Biochemist: An arginine in a target loop meets several aromatic side chains of our starting minibinder. What are the two proteins?

Structural biologist: The target is a RICIN domain-containing protein from Streptomyces: MPKLTAHRSRPNTVDMVPVEIPDEAVISLASHPSLVFDMAGASKEAGAGVILWNLHRQANQRWRIRPTTNSPGCETFHLVNVHSGLCLALYDDDRTAPITQTPVEDGNHQQWWMLDMVEGGFAIRHARLLTNIAPEEVTAGKPLRGVHGREKAAWAFTAA

The starting binder is: GLKEILIRLLEFKKSYDELREKYPDIKDIDFDFFYYLINYALKIYNQINNLVEEIEENPNPELEDELEDLIDDAEDYVDILTKILNYIEKKYGK

The predicted pose of the binder on its target:
């Protein structure tokens, strides 16, 4: 099994470190562990947005962490929703573009994510834009977005 | 500083050109993506320069916060590009 690595967040290190992430996980906000990634309305439609929602562990809140078949020289992965079989992507170079689900396409860099180790957990970064996944607001029902900036939301991966 | 960021980005561009010529058949490294990251970081660098000029003419705490965010973004790109280059050199290099 290929192991994922995470970018170390401290500015004086360039090392990648091995980390253990479950193959299938619930992804919770470290500051509010009862709020998790949720495919809104349990949608199976491409273009549907991912939200922050109250934990219930049904299939639309479970994600397969699927390593990509090649990489830009660092470990990347798809986030595949168990319910829909679709993966999370950012298609727009807009720094605040919404995160939506789409069919998995090998080699499509807009669907590639990577991890930074941060205080409290992991930041989930878009490999192309280096934006961090963060909720628009820390409230159930609010969309997750790719955001820039020094403060990075910390996420925890719990085996489903 | 900003000058160091630009110097590093230009060095990455030179390294990309050299690696592409030296190893044209490497398939497990996405060189187009590597090149995209370099050019995107240069775009951020240009945005930083424009914002520095704006702040010099009209100092504003909100603009200075935005500047700090852009500098952090540019440094993140340099850091990731360094790791990618180190990985390529370790695996294939020289």
């Amino acid at each position: 099994m290929p192991k994922l690595t995470a970018h170390r967040s401290r500015p004086n290190t360039v090392d990648m470190v091995p980390v253990e992430i479950p193959d299938e996980a619930v992804i919770s906000l470290a500051s509010h562990p009862s709020l998790v990634f949720d495919m809104a309305g349990a949608s199976k439609e491409a273009g549907a947005g991912v939200i922050l929602w109250n934990l219930h562990r049904q299939a639309n809140q479970r994600w397969r962490i699927r390593p990509t078949t090649n990489s830009p020289g660092c470990e990347t992965f798809h986030l595949v929703n168990v319910h829909s079989g679709l993966c999370l992507a950012l298609y727009d170079d807009d720094r605040t573009a919404p995160i939506t689900q789409t069919p998995v396409e090998d080699g499509n860099h807009q669907q590639w994510w990577m991890l930074d180790m941060v205080e409290g957990g992991f930041a989930i970064r878009h490999a192309r834009l280096l934006t961090n996944i963060a909720p628009e607001e820390v409230t159930a029902g609010k969309p997750l977005r790719g955001v820039h900036g020094r403060e990075k939301a910390a996420w925890a991966f719990t085996a489903a | 500083g900003l000058k160091e960021i630009l110097i590093r980005l230009l060095e990455f561009k030179k390294s990309y050109d050299e690696l592409r010529e030296k190893y044209p058949d490497i398939k497990d490294i996405d060189f187009d993506f590597f090149y995209y990251l370099i050019n995107y970081a240069l775009k951020i660098y240009n945005q930083i320069n424009n914002l520095v000029e704006e702040i010099e003419e009209n100092p504003n705490p909100e603009l200075e916060d935005e500047l700090e965010d852009l500098i952090d973004d540019a440094e993140d790109y340099v850091d990731i590009l360094t790791k990618i280059l180190n990985y390529i050199e370790k695996k294939y290099g020289k």

That arginine is R128, and the binder faces the site with helices 2 and 3. Every structure and binding verdict here comes from computation, not experiment.

Biochemist: Round one makes the binder substitution D69→E on helix 3. What happens?

Structural biologist: Predicted affinity is essentially unchanged. Neither acid holds a steady target contact. Binder Y40 gains a hydrogen bond to target D93, but the starting design remains the incumbent.

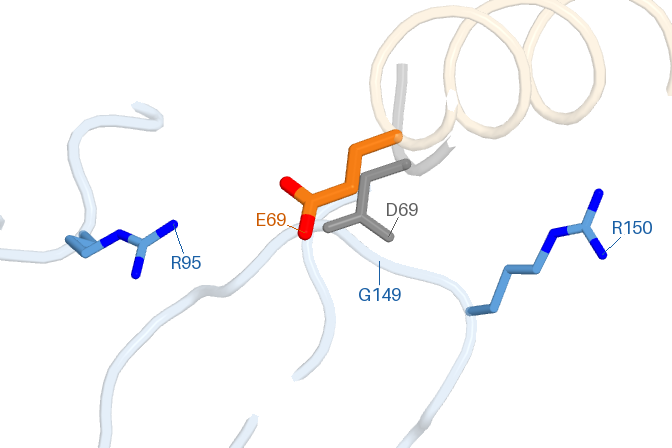
D69→E near target R95, G149 and R150, with the old side chain gray, the new one orange and target residues blue. These views use one predicted model apiece and draw its polar contacts as dashes; the discussion ignores those that don't recur across predictions.

Biochemist: And Y36→L, on helix 2?

Structural biologist: It is predicted to bind more weakly. The tyrosine hydrogen-bonds to target D93 and R128 and lies against R128. Leucine has neither hydroxyl nor ring, which may explain why no reliable pose emerges.

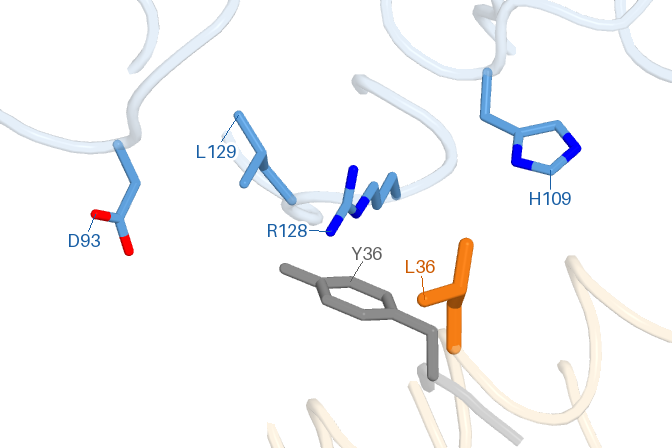
Y36→L with target D93, H109, R128 and L129.

Biochemist: What about F33→R, on the same helix?

Structural biologist: Predicted affinity is lower. The phenylalanine nestles among target P72, H109, A127 and R128. The variant's placement is uncertain, but a positive charge probably sits poorly beside R128.

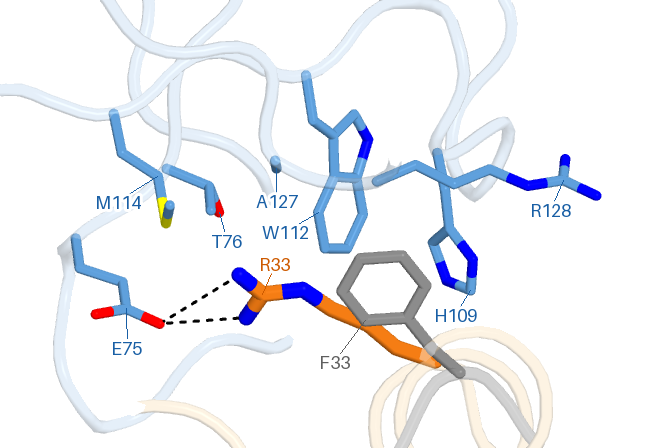
F33→R with target H109, W112, A127 and R128.

Biochemist: How does Y36→N + Y77→T + I80→L fare?

Structural biologist: It is predicted to bind far worse, with no convincing pose. Besides Y36's contacts, it disturbs helix 3, where Y77 hydrogen-bonds to the backbone of target R128 and L129 and touches L130, and I80 rests on target M114 and L130. The blame cannot be apportioned.

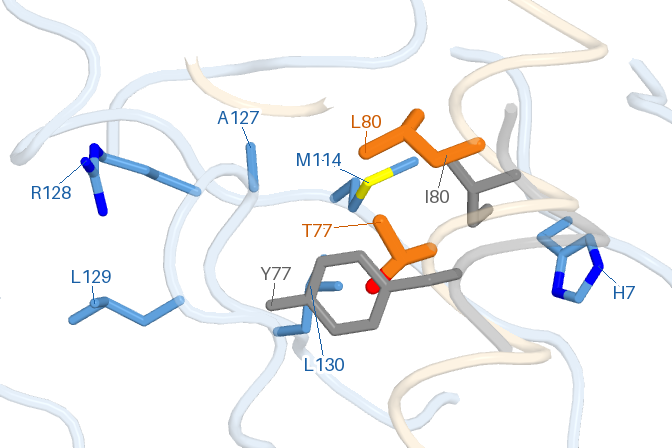
I80→L and Y77→T with target M114, R128, L129 and L130.

Biochemist: Next is D69→W + Y77→W.

Structural biologist: Predicted affinity is much lower, and the docking is unreliable. Tryptophan may crowd the target around L130, or be unwelcome where D69 had no steady partner. The incumbent stays.

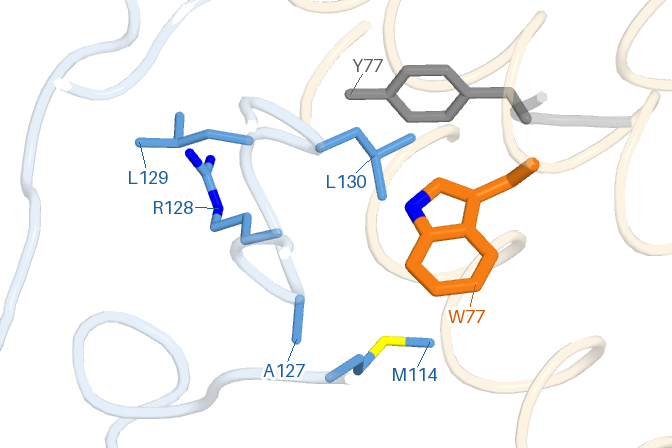
Y77→W with target R128, L129 and L130.

Biochemist: And Y40→F + K83→R, one on each helix?

Structural biologist: The pair is predicted to bind more tightly and becomes the incumbent. Without its hydroxyl, ring 40 shifts from target L129 to D93. R83 keeps the lysine's contact with target M16 but gives up H7 and V14. Binder I29 now touches target P72, and binder D30 forms a backbone hydrogen bond with target N70. Neither substitution can claim the gain alone.

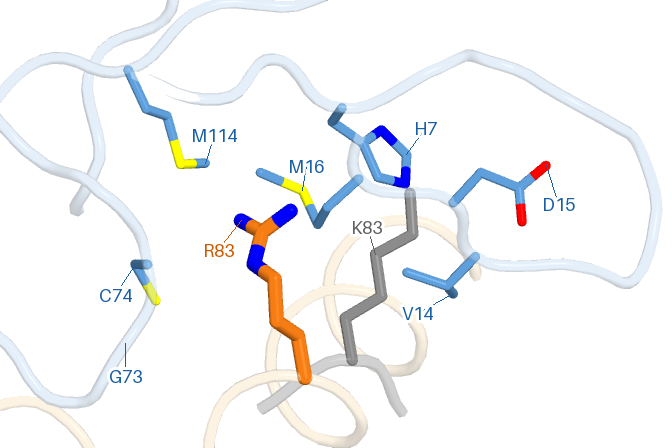
K83→R with target H7, V14 and M16.

Biochemist: What does I29→P do on helix 2?

Structural biologist: It is predicted to be advantageous and is carried forward. Where isoleucine touched target P72, proline lies against N70, G107 and W112. Its compact, rigid ring plausibly suits that loop surface. Binder Y36 gains target H109 and binder R83 forms a salt bridge with target E75, while binder D30 loses its links to N70 and H109.

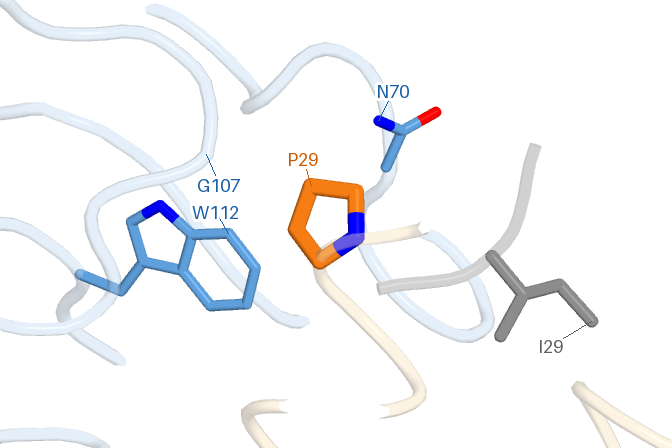
I29→P with target N70, G107 and W112, the old binder laid onto the new pose.

Biochemist: Now F40→Y + D73→G?

Structural biologist: That is predicted to be very damaging, leaving no dependable pose. In the incumbent, F40 contacts target D93, R95 and L129, while D73 pairs with target R95 and R125 and hydrogen-bonds to H148. The starting design accommodated Y40, so I suspect the glycine, which removes the charge and can loosen a helix, but this round doesn't isolate it.

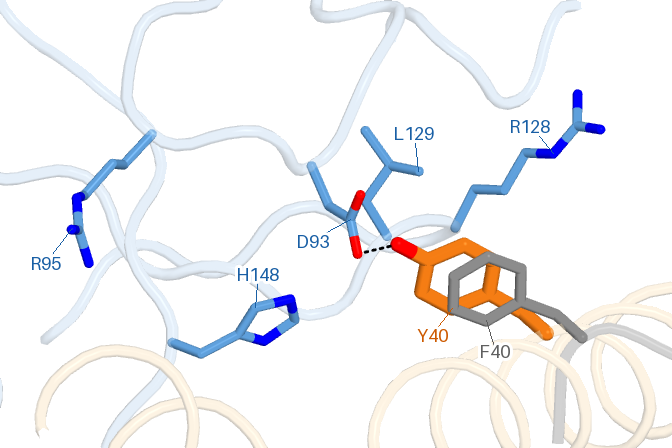
F40→Y with target D93, R95 and L129.

Biochemist: How about D79→E, on helix 3?

Structural biologist: It is predicted to be tolerated, without gain. The longer acid trades a salt bridge with target R10 for contact with V14. The incumbent keeps D79.

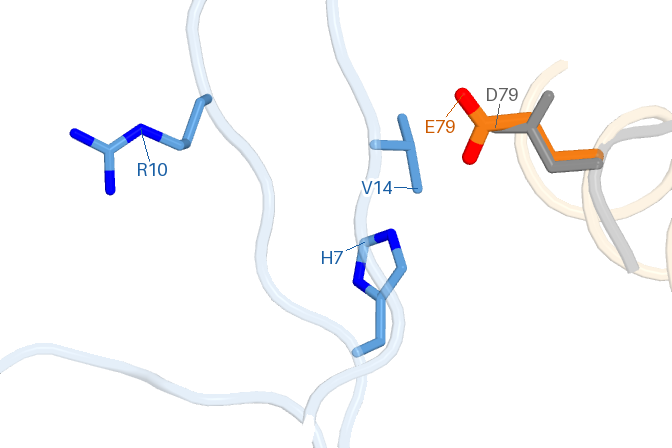
D79→E with target H7, R10 and V14.

Biochemist: And E68→Y, earlier in that helix?

Structural biologist: Predicted affinity stays about level, so it isn't kept. Glutamate forms a salt bridge with target R150, whereas tyrosine only grazes it, and binder P29 loses target W112. That bridge appears dispensable.

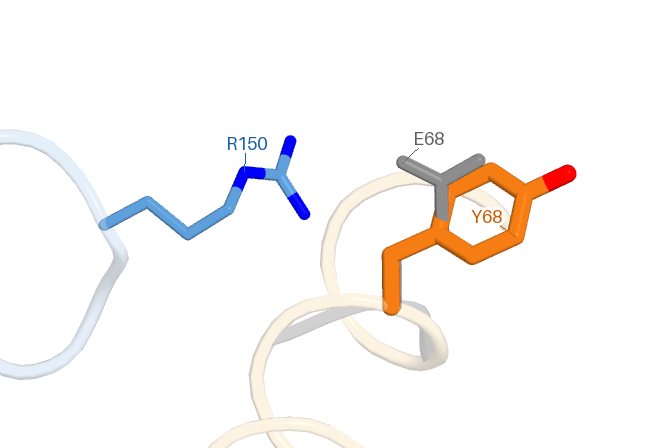
E68→Y with target R150.

Biochemist: What comes of E68→I + L70→I + R83→Q?

Structural biologist: It is predicted to bind far more weakly, and its position is unresolved. The charges pairing E68 with target R150 and R83 with target E75 both disappear, while L70 only brushed target H148. Two beta-branched isoleucines might also strain helix 3. Any of these could contribute.

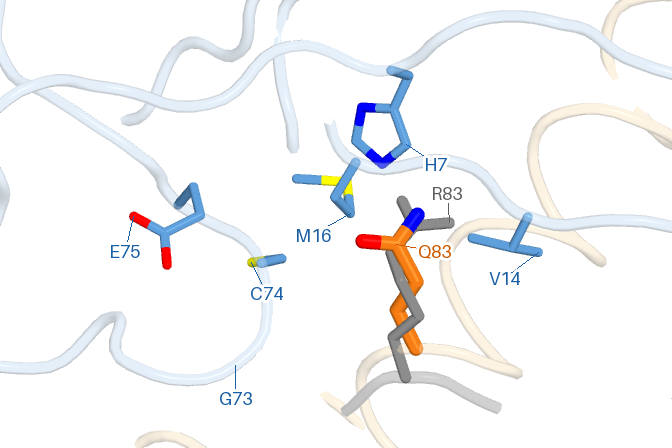
R83→Q with target M16 and E75.

Biochemist: Back on helix 2, F33→V?

Structural biologist: Predicted affinity is far lower, with no trustworthy pose. F33 sits against target H109, W112 and A127, and valine is probably too short to fill that space. Together with the arginine result, this suggests a need for both bulk and nonpolar character.

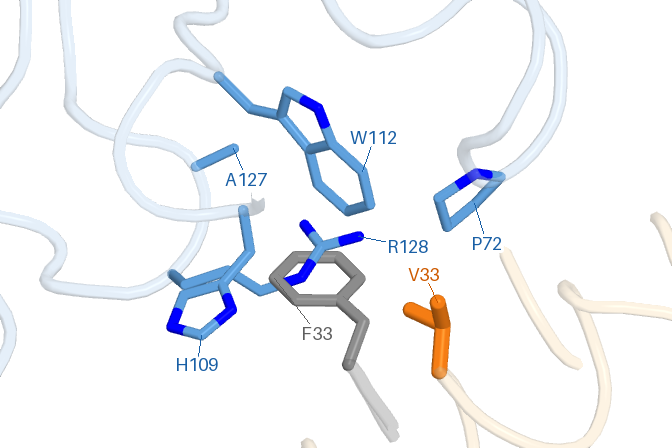
F33→V with target H109, W112 and A127.

Biochemist: And nearby, D30→E?

Structural biologist: It is predicted to bind worse. Aspartate skims target N70, P72 and W112. Glutamate settles against P72, and binder Y36 loses its packing with target R128. The extra length may nudge helix 2 out of place.

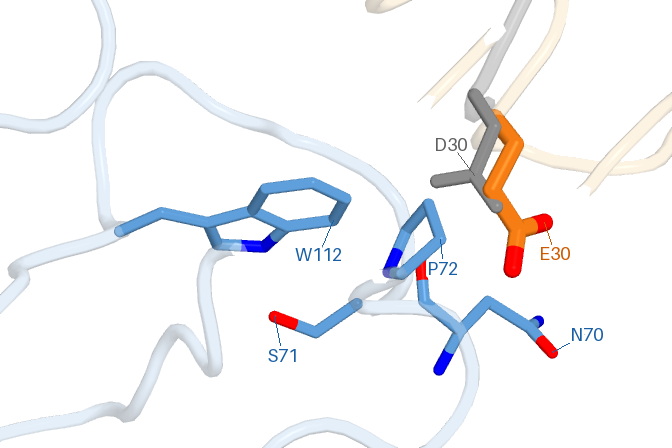
D30→E with target N70, S71, P72 and W112.

Biochemist: What about N39→E, further along?

Structural biologist: Predicted affinity is higher, making this the incumbent. Asparagine had no steady partner, while glutamate forms a salt bridge with target R128, a likely source of the gain. Binder D30 now touches target T69 and hydrogen-bonds to the backbone of N70 and S71, although binder P29 leaves N70 and G107, and F33 leaves H109.

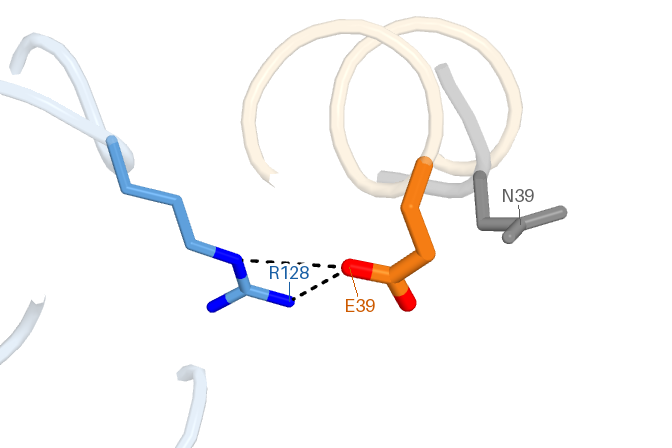
N39→E with target R128.

Biochemist: And N46→D + L63→A + Y77→A?

Structural biologist: The combination is predicted to bind better and is kept. Positions 46 and 63 have no steady target contact before or after. Alanine 77 gives up the tyrosine's hydrogen bonds and barely reaches target L130, which binder L37 now contacts in place of I80. The contacts don't readily explain the gain, but Y77 is evidently not essential in this setting.

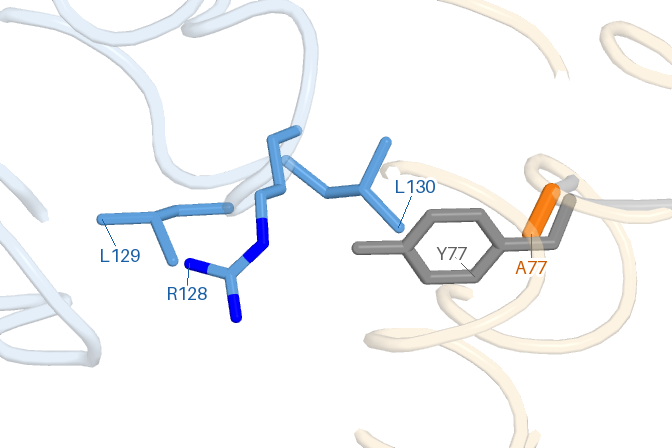
Y77→A with target R128, L129 and L130.

Biochemist: Which design comes out best overall?

Structural biologist: This one, carrying I29→P + N39→E + Y40→F + N46→D + L63→A + Y77→A + K83→R. It is predicted to bind far better than the start, with a confidently modelled interface: GLKEILIRLLEFKKSYDELREKYPDIKDPDFDFFYYLIEFALKIYDQINNLVEEIEENPNPEAEDELEDLIDDAEDAVDILTRILNYIEKKYGK

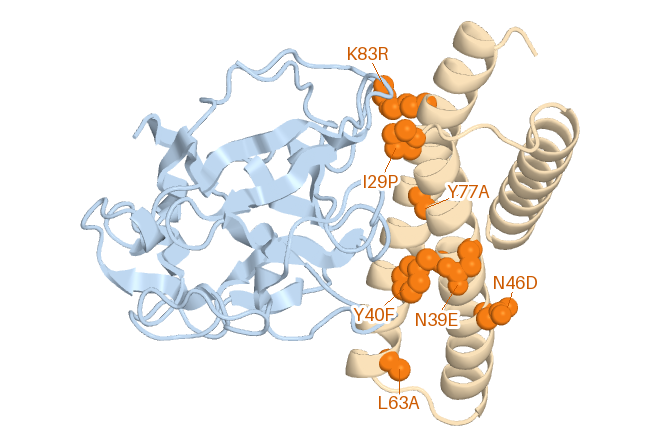
The final complex, with the target pale blue, the binder pale orange and side chains that differ from the start as orange spheres.

Biochemist: So what does this target want from a binder?

Structural biologist: On helix 2, the predictions favor compact proline at 29 and a large nonpolar ring at 33, both against target W112, with a short acid at 30 beside target N70 and S71. Target R128 is best surrounded by binder Y36, L37 and F40, with E39 answering its charge.

On helix 3, the favored design sets acids at 72, 73 and 76 against target R10, R150, R95 and R125, with I80 on target M114 and R83 on target M16, though none of these was varied alone. Positions 68, 69 and 79 allow some latitude, and alanine can serve at 77.

The predictions disfavor valine or arginine at 33, leucine at 36 and a longer acid at 30. Glycine at 73, tryptophan at 69 or 77 and glutamine at 83 are suspect, but only from combined substitutions.